# Interface mutations in a minibinder designed against ribosomal protein uL29

Target, bacterial large ribosomal subunit protein uL29: MARLKAPELRELDVEELERRLAETRRELFNLRFQHATGQLENTGQLREVRRNIARLLTVLNQKRQEK

Starting minibinder, 81 residues: PTLIERVLRLFAEMLDELEADVLAAAGEDREKARRRLRAIAEAREEIAEAAREGRGVKSPMELAGEFYQILYRAFLVVYYQ

Modelled complex:
């Protein structure tokens, strides 16, 4: 899972950020299920996906306040 | 804890998280918030029913898969609809 970088995210509009947030939440959903069922080999993926969600939310909040 | 207990605990947590997100956004569109909360409540009821009906009848992985599908439908309502 690649780390999302804030400068690159700030170049995206709100709609694209929302789409990426939804996709990243879906990924976390699946990773959490894999972890609970003993199927997840790399638990570091959970931490990285959670960090990406936090980055997306931070940038989204900033953009929404610019109005 | 058993597999089913872990999955049920996880999904209760995930439903709580979905509900919190809906409530945090509720001031913008009350009808959308009501629809999303209803989907979450229905998912809670469906998972509980599936657990009662499948206990001792279905394998733990079969039950976990059913719980996954129920929760995923609510997830889609909250974040994609």
């Amino acid at each position: 899972m690649a780390r999302l970088k804030a400068p690159e995210l700030r170049e995206l509009d709100v709609e694209e950020l929302e789409r990426r947030l939804a996709e990243t939440r879906r990924e976390l959903f699946n990773l959490r299920f894999q972890h609970a069922t003993g199927q997840l080999e790399n638990t570091g993926q959970l931490r990285e996906v959670r960090r990406n969600i936090a980055r997306l939310l931070t940038v989204l909040n900033q953009k929404r306040q610019e109005k | 804890p058993t597999l089913i207990e872990r999955v049920l605990r996880l999904f209760a947590e995930m439903l709580d998280e979905l509900e919190a997100d809906v409530l945090a956004a509720a001031g913008e569109d009350r009808e959308k918030a009501r629809r999303r909360l209803r989907a979450i409540a229905e998912a809670r009821e469906e998972i509980a029913e599936a657990a009662r009906e499948g206990r001792g009848v279905k394998s733990p992985m079969e039950l976990a898969g059913e719980f996954y599908q129920i929760l995923y439908r609510a997830f889609l309502v909250v974040y994609y609809q």

The site lay along a helical stretch of the target, where the aromatic rings of F29 and F33 sat among the charged R25, R26 and R32, the polar N30 and T37, and the small A22 and A36. The binder faced it with helices 1 and 3. All structures and binding outcomes here were computed, and none was tested experimentally. Each variant was made from the best design so far, called the current lead, and compared with it.

## The central tyrosine and the acidic edge

The first variant changed Y to V at position 68, in binder helix 3, and predicted binding was severely impaired. Y68 had rested against target F29 and F33 while hydrogen-bonding to N30. Valine has neither the ring nor the hydroxyl, which probably explained the loss, although the variant could not be placed reliably on the target. The starting design remained the current lead.

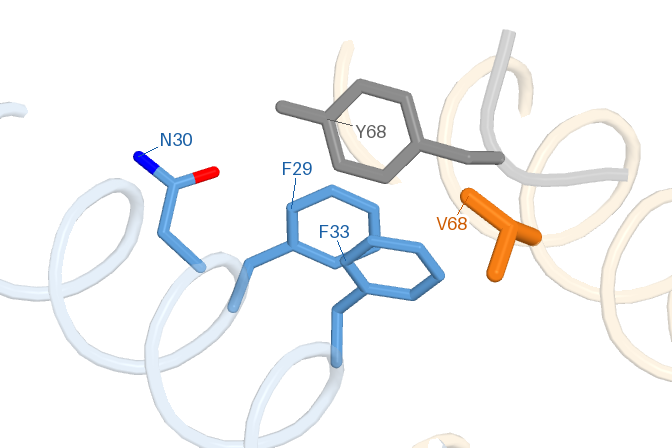
Y to V at position 68, with the old side chain in gray, the new one in orange, and target F29, N30 and F33 in blue. In every panel, a dashed line is a polar contact in that particular model; the text goes by what most predictions agree on, which may be fewer bonds.

With the current lead as the baseline, E to S at position 17 sharply lowered predicted affinity. E17, in helix 1, had formed a salt bridge with target R32, and the serine variant gave no dependable binding arrangement. Binder E13 also paired with that arginine, but apparently could not make up for a short, uncharged residue at position 17.

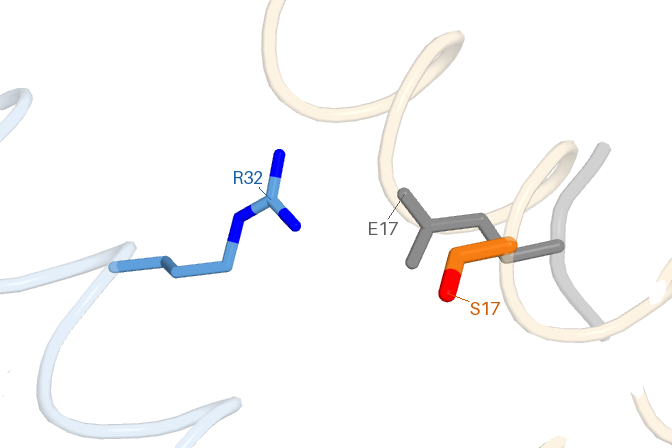
E to S at position 17, shown with target R32.

## The loop before helix 3

For S to P at position 59, predicted binding moved upward, and the variant became the current lead. Neither residue made lasting contact with the target. Nearby, binder M61 came to lie against target T37, while binder L3 lost its contact with T37 and binder F75 its contact with target F29. Proline restricts the backbone, so it may have acted indirectly by settling the start of helix 3.

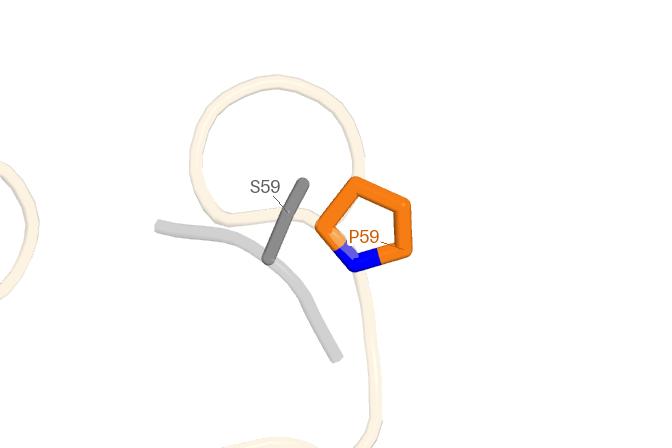
S to P at position 59, with no target residue close enough to be drawn.

## Aromatic side chains of helices 1 and 3

F to R at position 75 brought a large decline in predicted affinity from the current lead. F75, in helix 3, had lain against target R25 and R26, whereas the new arginine found no stable partner. The binder shifted, trading several contacts for new ones with target F29 and F33. A ring can cover the hydrocarbon portion of an arginine, but another positive charge was probably repelled.

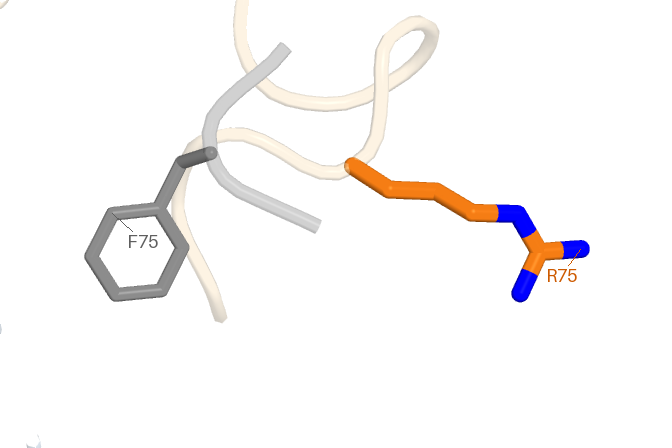
F to R at position 75, with the earlier binder overlaid on the new pose and no target residue near enough to show.

F to H at position 11 was predicted to be strongly detrimental to binding. F11, in helix 1, had packed against target F33, and no trustworthy placement emerged for the variant. Histidine is also aromatic, but its smaller, more polar ring was presumably a poor match for this hydrophobic patch.

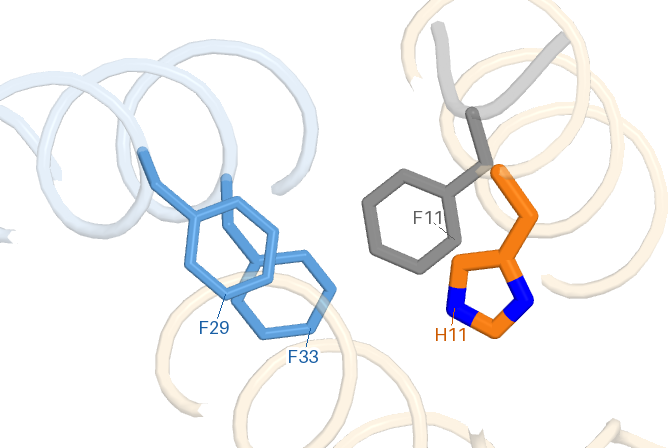
F to H at position 11, overlaid on the earlier design's pose beside target F29 and F33.

Modelled binding was impaired under Y to W at position 72. Tryptophan kept the packing against target R26 and F29 but lost the tyrosine's hydrogen bond to R26. The larger ring apparently did not compensate for that polar contact, and Y72 was retained.

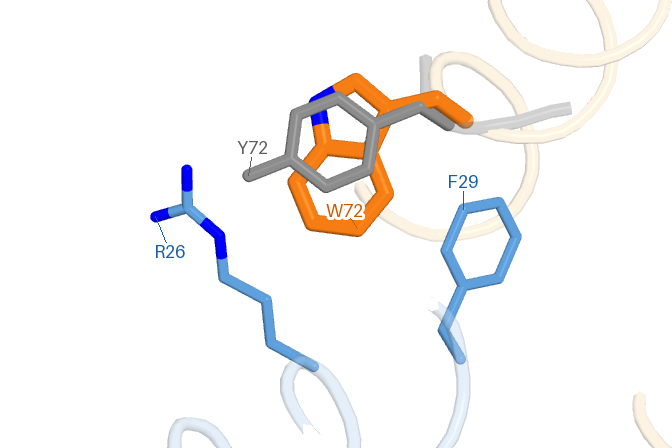
Y to W at position 72, shown with target R26 and F29.

## Packing around target F29 and F33

Relative to the current lead, M to I at position 14 raised predicted affinity, and the mutation was carried forward with P59. Both side chains touched target F29 and R32 from helix 1, so the contacts did not explain the gain. One possibility is that the less flexible isoleucine gave up less freedom on binding.

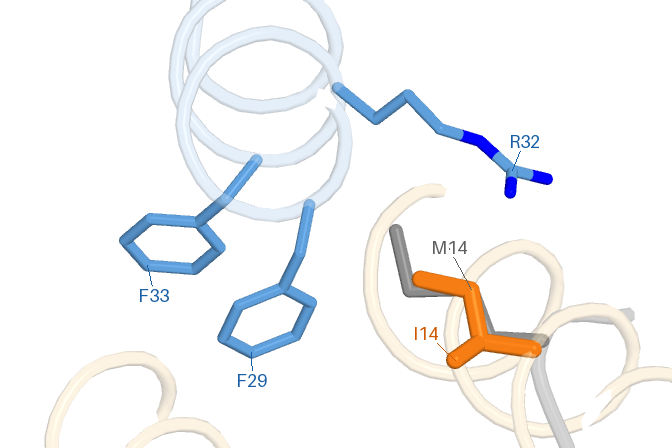
M to I at position 14, shown with target F29, R32 and F33.

With Y to L at position 68, predicted binding moved downward. Leucine still met target F29 and F33 but could not hydrogen-bond to N30. Hydrophobic contact alone therefore seemed to supply only part of what the tyrosine contributed.

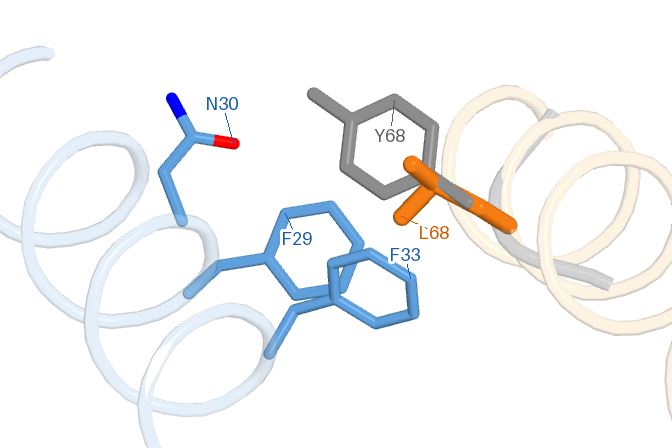
Y to L at position 68, shown with target F29, N30 and F33.

## The end of the site at target A36 and T37

L to V at position 10 produced no clear departure from the current lead in predicted affinity. L10, in helix 1, had touched target R32, whereas valine touched target A36. Binder L3 regained target T37 as binder V7 lost target F33. These exchanges may have roughly cancelled, and leucine was kept.

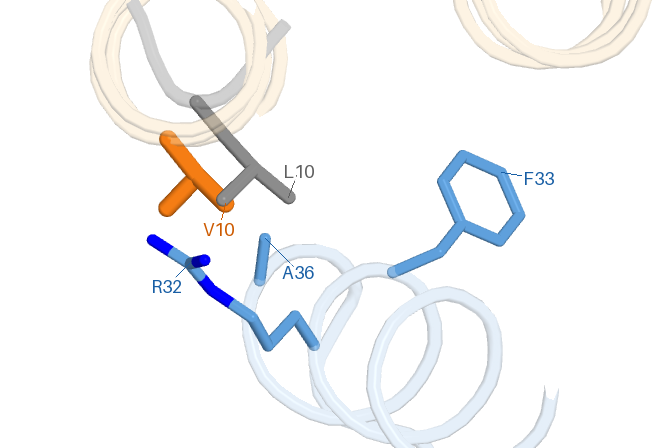
L to V at position 10, shown with target R32, F33 and A36.

M to T at position 61 was predicted to be highly detrimental to binding. M61 had reached target T37 from helix 3, but the shorter threonine held no consistent contact. The binder shifted, separating its V7 from target F33 and its F11 from target F29, and breaking the hydrogen bond from its Y72 to target R26. The long methionine may thus have helped to seat the whole binder.

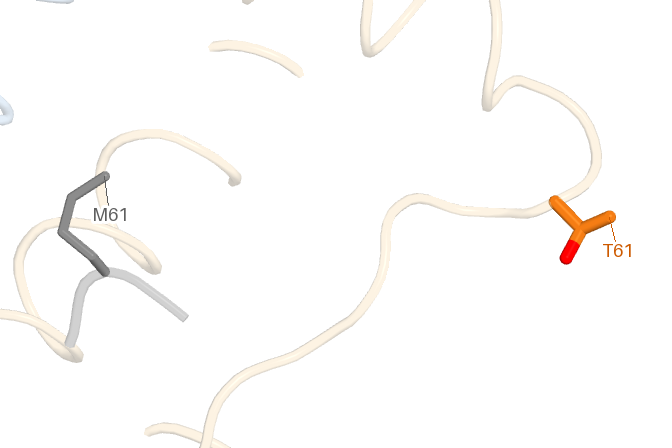
M to T at position 61, with the earlier binder overlaid on the new pose and no target residue near enough to show.

## The binding face of helix 3

Predicted binding was again severely impaired under Y to V at position 68, now in a design carrying P59 and I14. This time the valine could be placed against target F29 and F33, without the hydrogen bond to N30. Leucine had lost the same bond at less cost, suggesting that valine's shorter reach or poorer fit to a helix added to the damage.

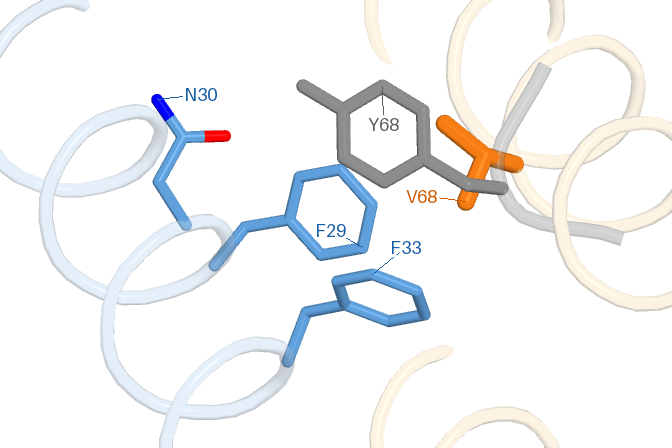
Y to V at position 68, shown with target F29, N30 and F33.

Compared with the current lead, Y to E at position 79 lowered computed affinity. The tyrosine's packing against target R25 gave way to a salt bridge, but binder D21 lost its own bridge to R25, and binder F11 lost contact with target F29. The new acid appeared to compete for an arginine that already had a partner.

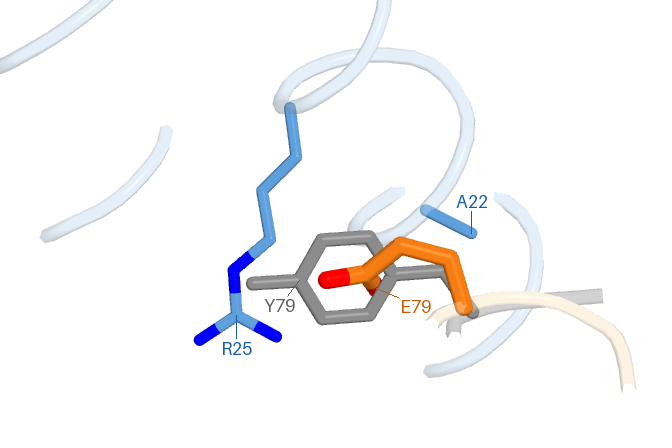
Y to E at position 79, shown with target A22 and R25.

L to A at position 71 moved predicted binding upward, and this variant became the current lead. Alanine preserved the leucine's contact with target F29, while binder L10 gained contacts with target F33 and A36. Removing bulk here may have allowed helix 1 to settle closer to the target.

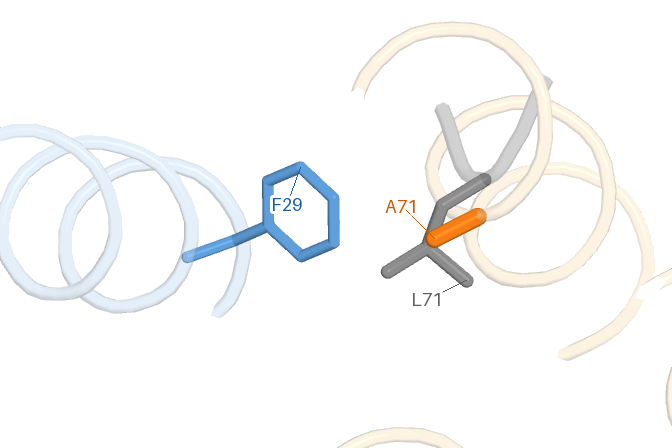
L to A at position 71, shown with target F29.

## Binder positions flanking target F33

L to F at position 10 gave a steep decline in predicted affinity from the current lead. Phenylalanine touched target R32, F33 and A36, as leucine had. Binder L3 gained target T37 and binder V7 lost target F33, but that exchange had also accompanied the neutral valine mutation in an earlier lead. The contacts thus left the decline unexplained, though crowding by the ring was plausible.

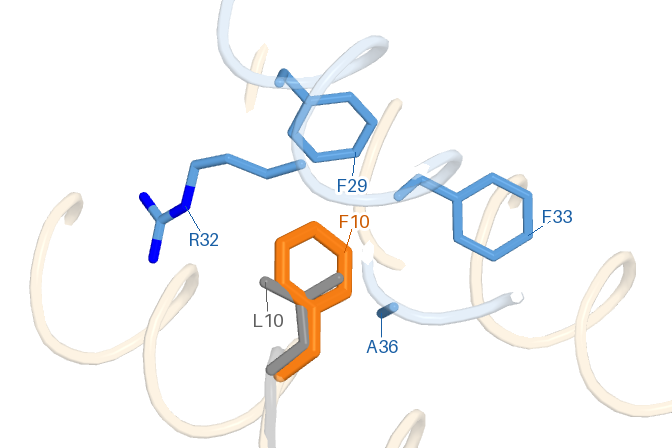
L to F at position 10, shown with target F29, R32, F33 and A36.

L to Y at position 10 was also predicted to be strongly detrimental. Tyrosine kept target R32 and A36 and added packing and a hydrogen bond with target H35, while binder L3 again reached target T37. However, both position 10 and binder V7 lost contact with target F33. Together with the phenylalanine result, this suggested that an aromatic ring was too bulky here, even when it added a polar contact.

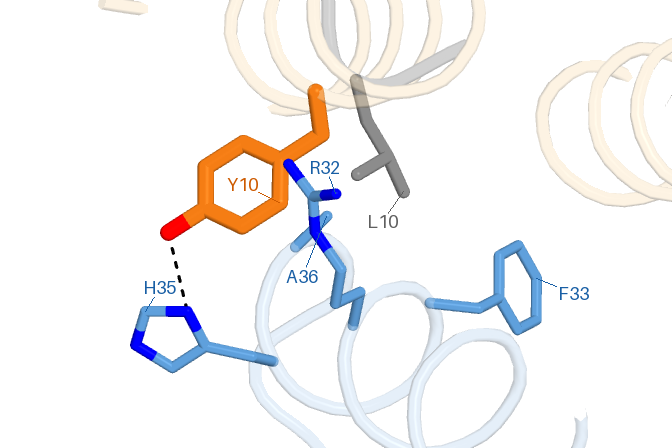
L to Y at position 10, shown with target R32, F33, H35 and A36.

Under Y to G at position 68, modelled binding was greatly impaired, and no reliable complex was obtained. Glycine left no side chain to meet target F29, N30 or F33, and may also have destabilized helix 3. The current lead was unchanged.

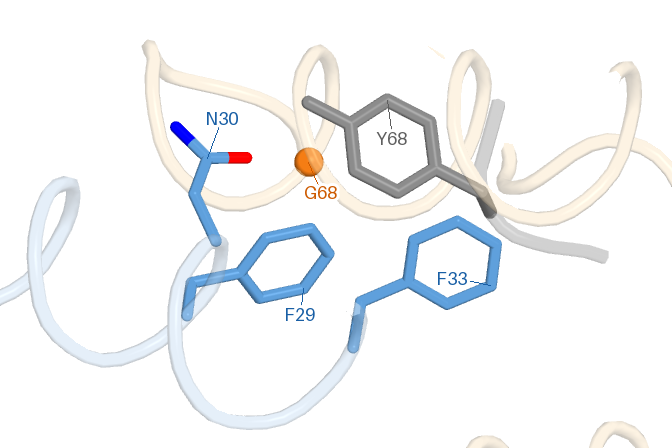
Y to G at position 68, overlaid on the earlier design's pose beside target F29, N30 and F33.

## The whole interface

The best design combined S to P at position 59, M to I at position 14 and L to A at position 71. Its interface was modelled with confidence, and its predicted binding was far better than that of the starting design.

Final sequence: PTLIERVLRLFAEILDELEADVLAAAGEDREKARRRLRAIAEAREEIAEAAREGRGVKPPMELAGEFYQIAYRAFLVVYYQ

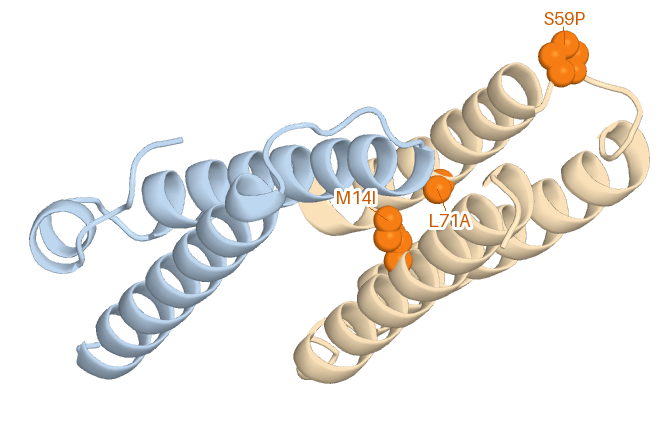
The final complex, with the target in pale blue, the binder in pale orange, and the side chains that differ from the start as orange spheres.

The predictions favored a binder that covered target F29 and F33 with aromatic side chains at positions 11 and 68. Tyrosine suited positions 68 and 72, where it combined packing with hydrogen bonds to target N30 and R26, respectively. Around these rings, modest aliphatic residues were preferred: leucine or valine at position 10, isoleucine at 14 and alanine at 71. Near target T37, the models favored methionine at binder position 61, with proline at 59 in the preceding loop.

The target's arginines were best met by a mixture of charge and packing, with binder E13 and E17 paired to R32, binder D21 paired to R25, and the rings of binder F75 and Y79 lying against R25. Of those acids, only E17 was varied. The predictions argued against a positive charge at position 75, a competing acid at 79, an aromatic ring at 10, tryptophan at 72, smaller polar residues at 11, 17 and 61, and trimming the tyrosine at 68.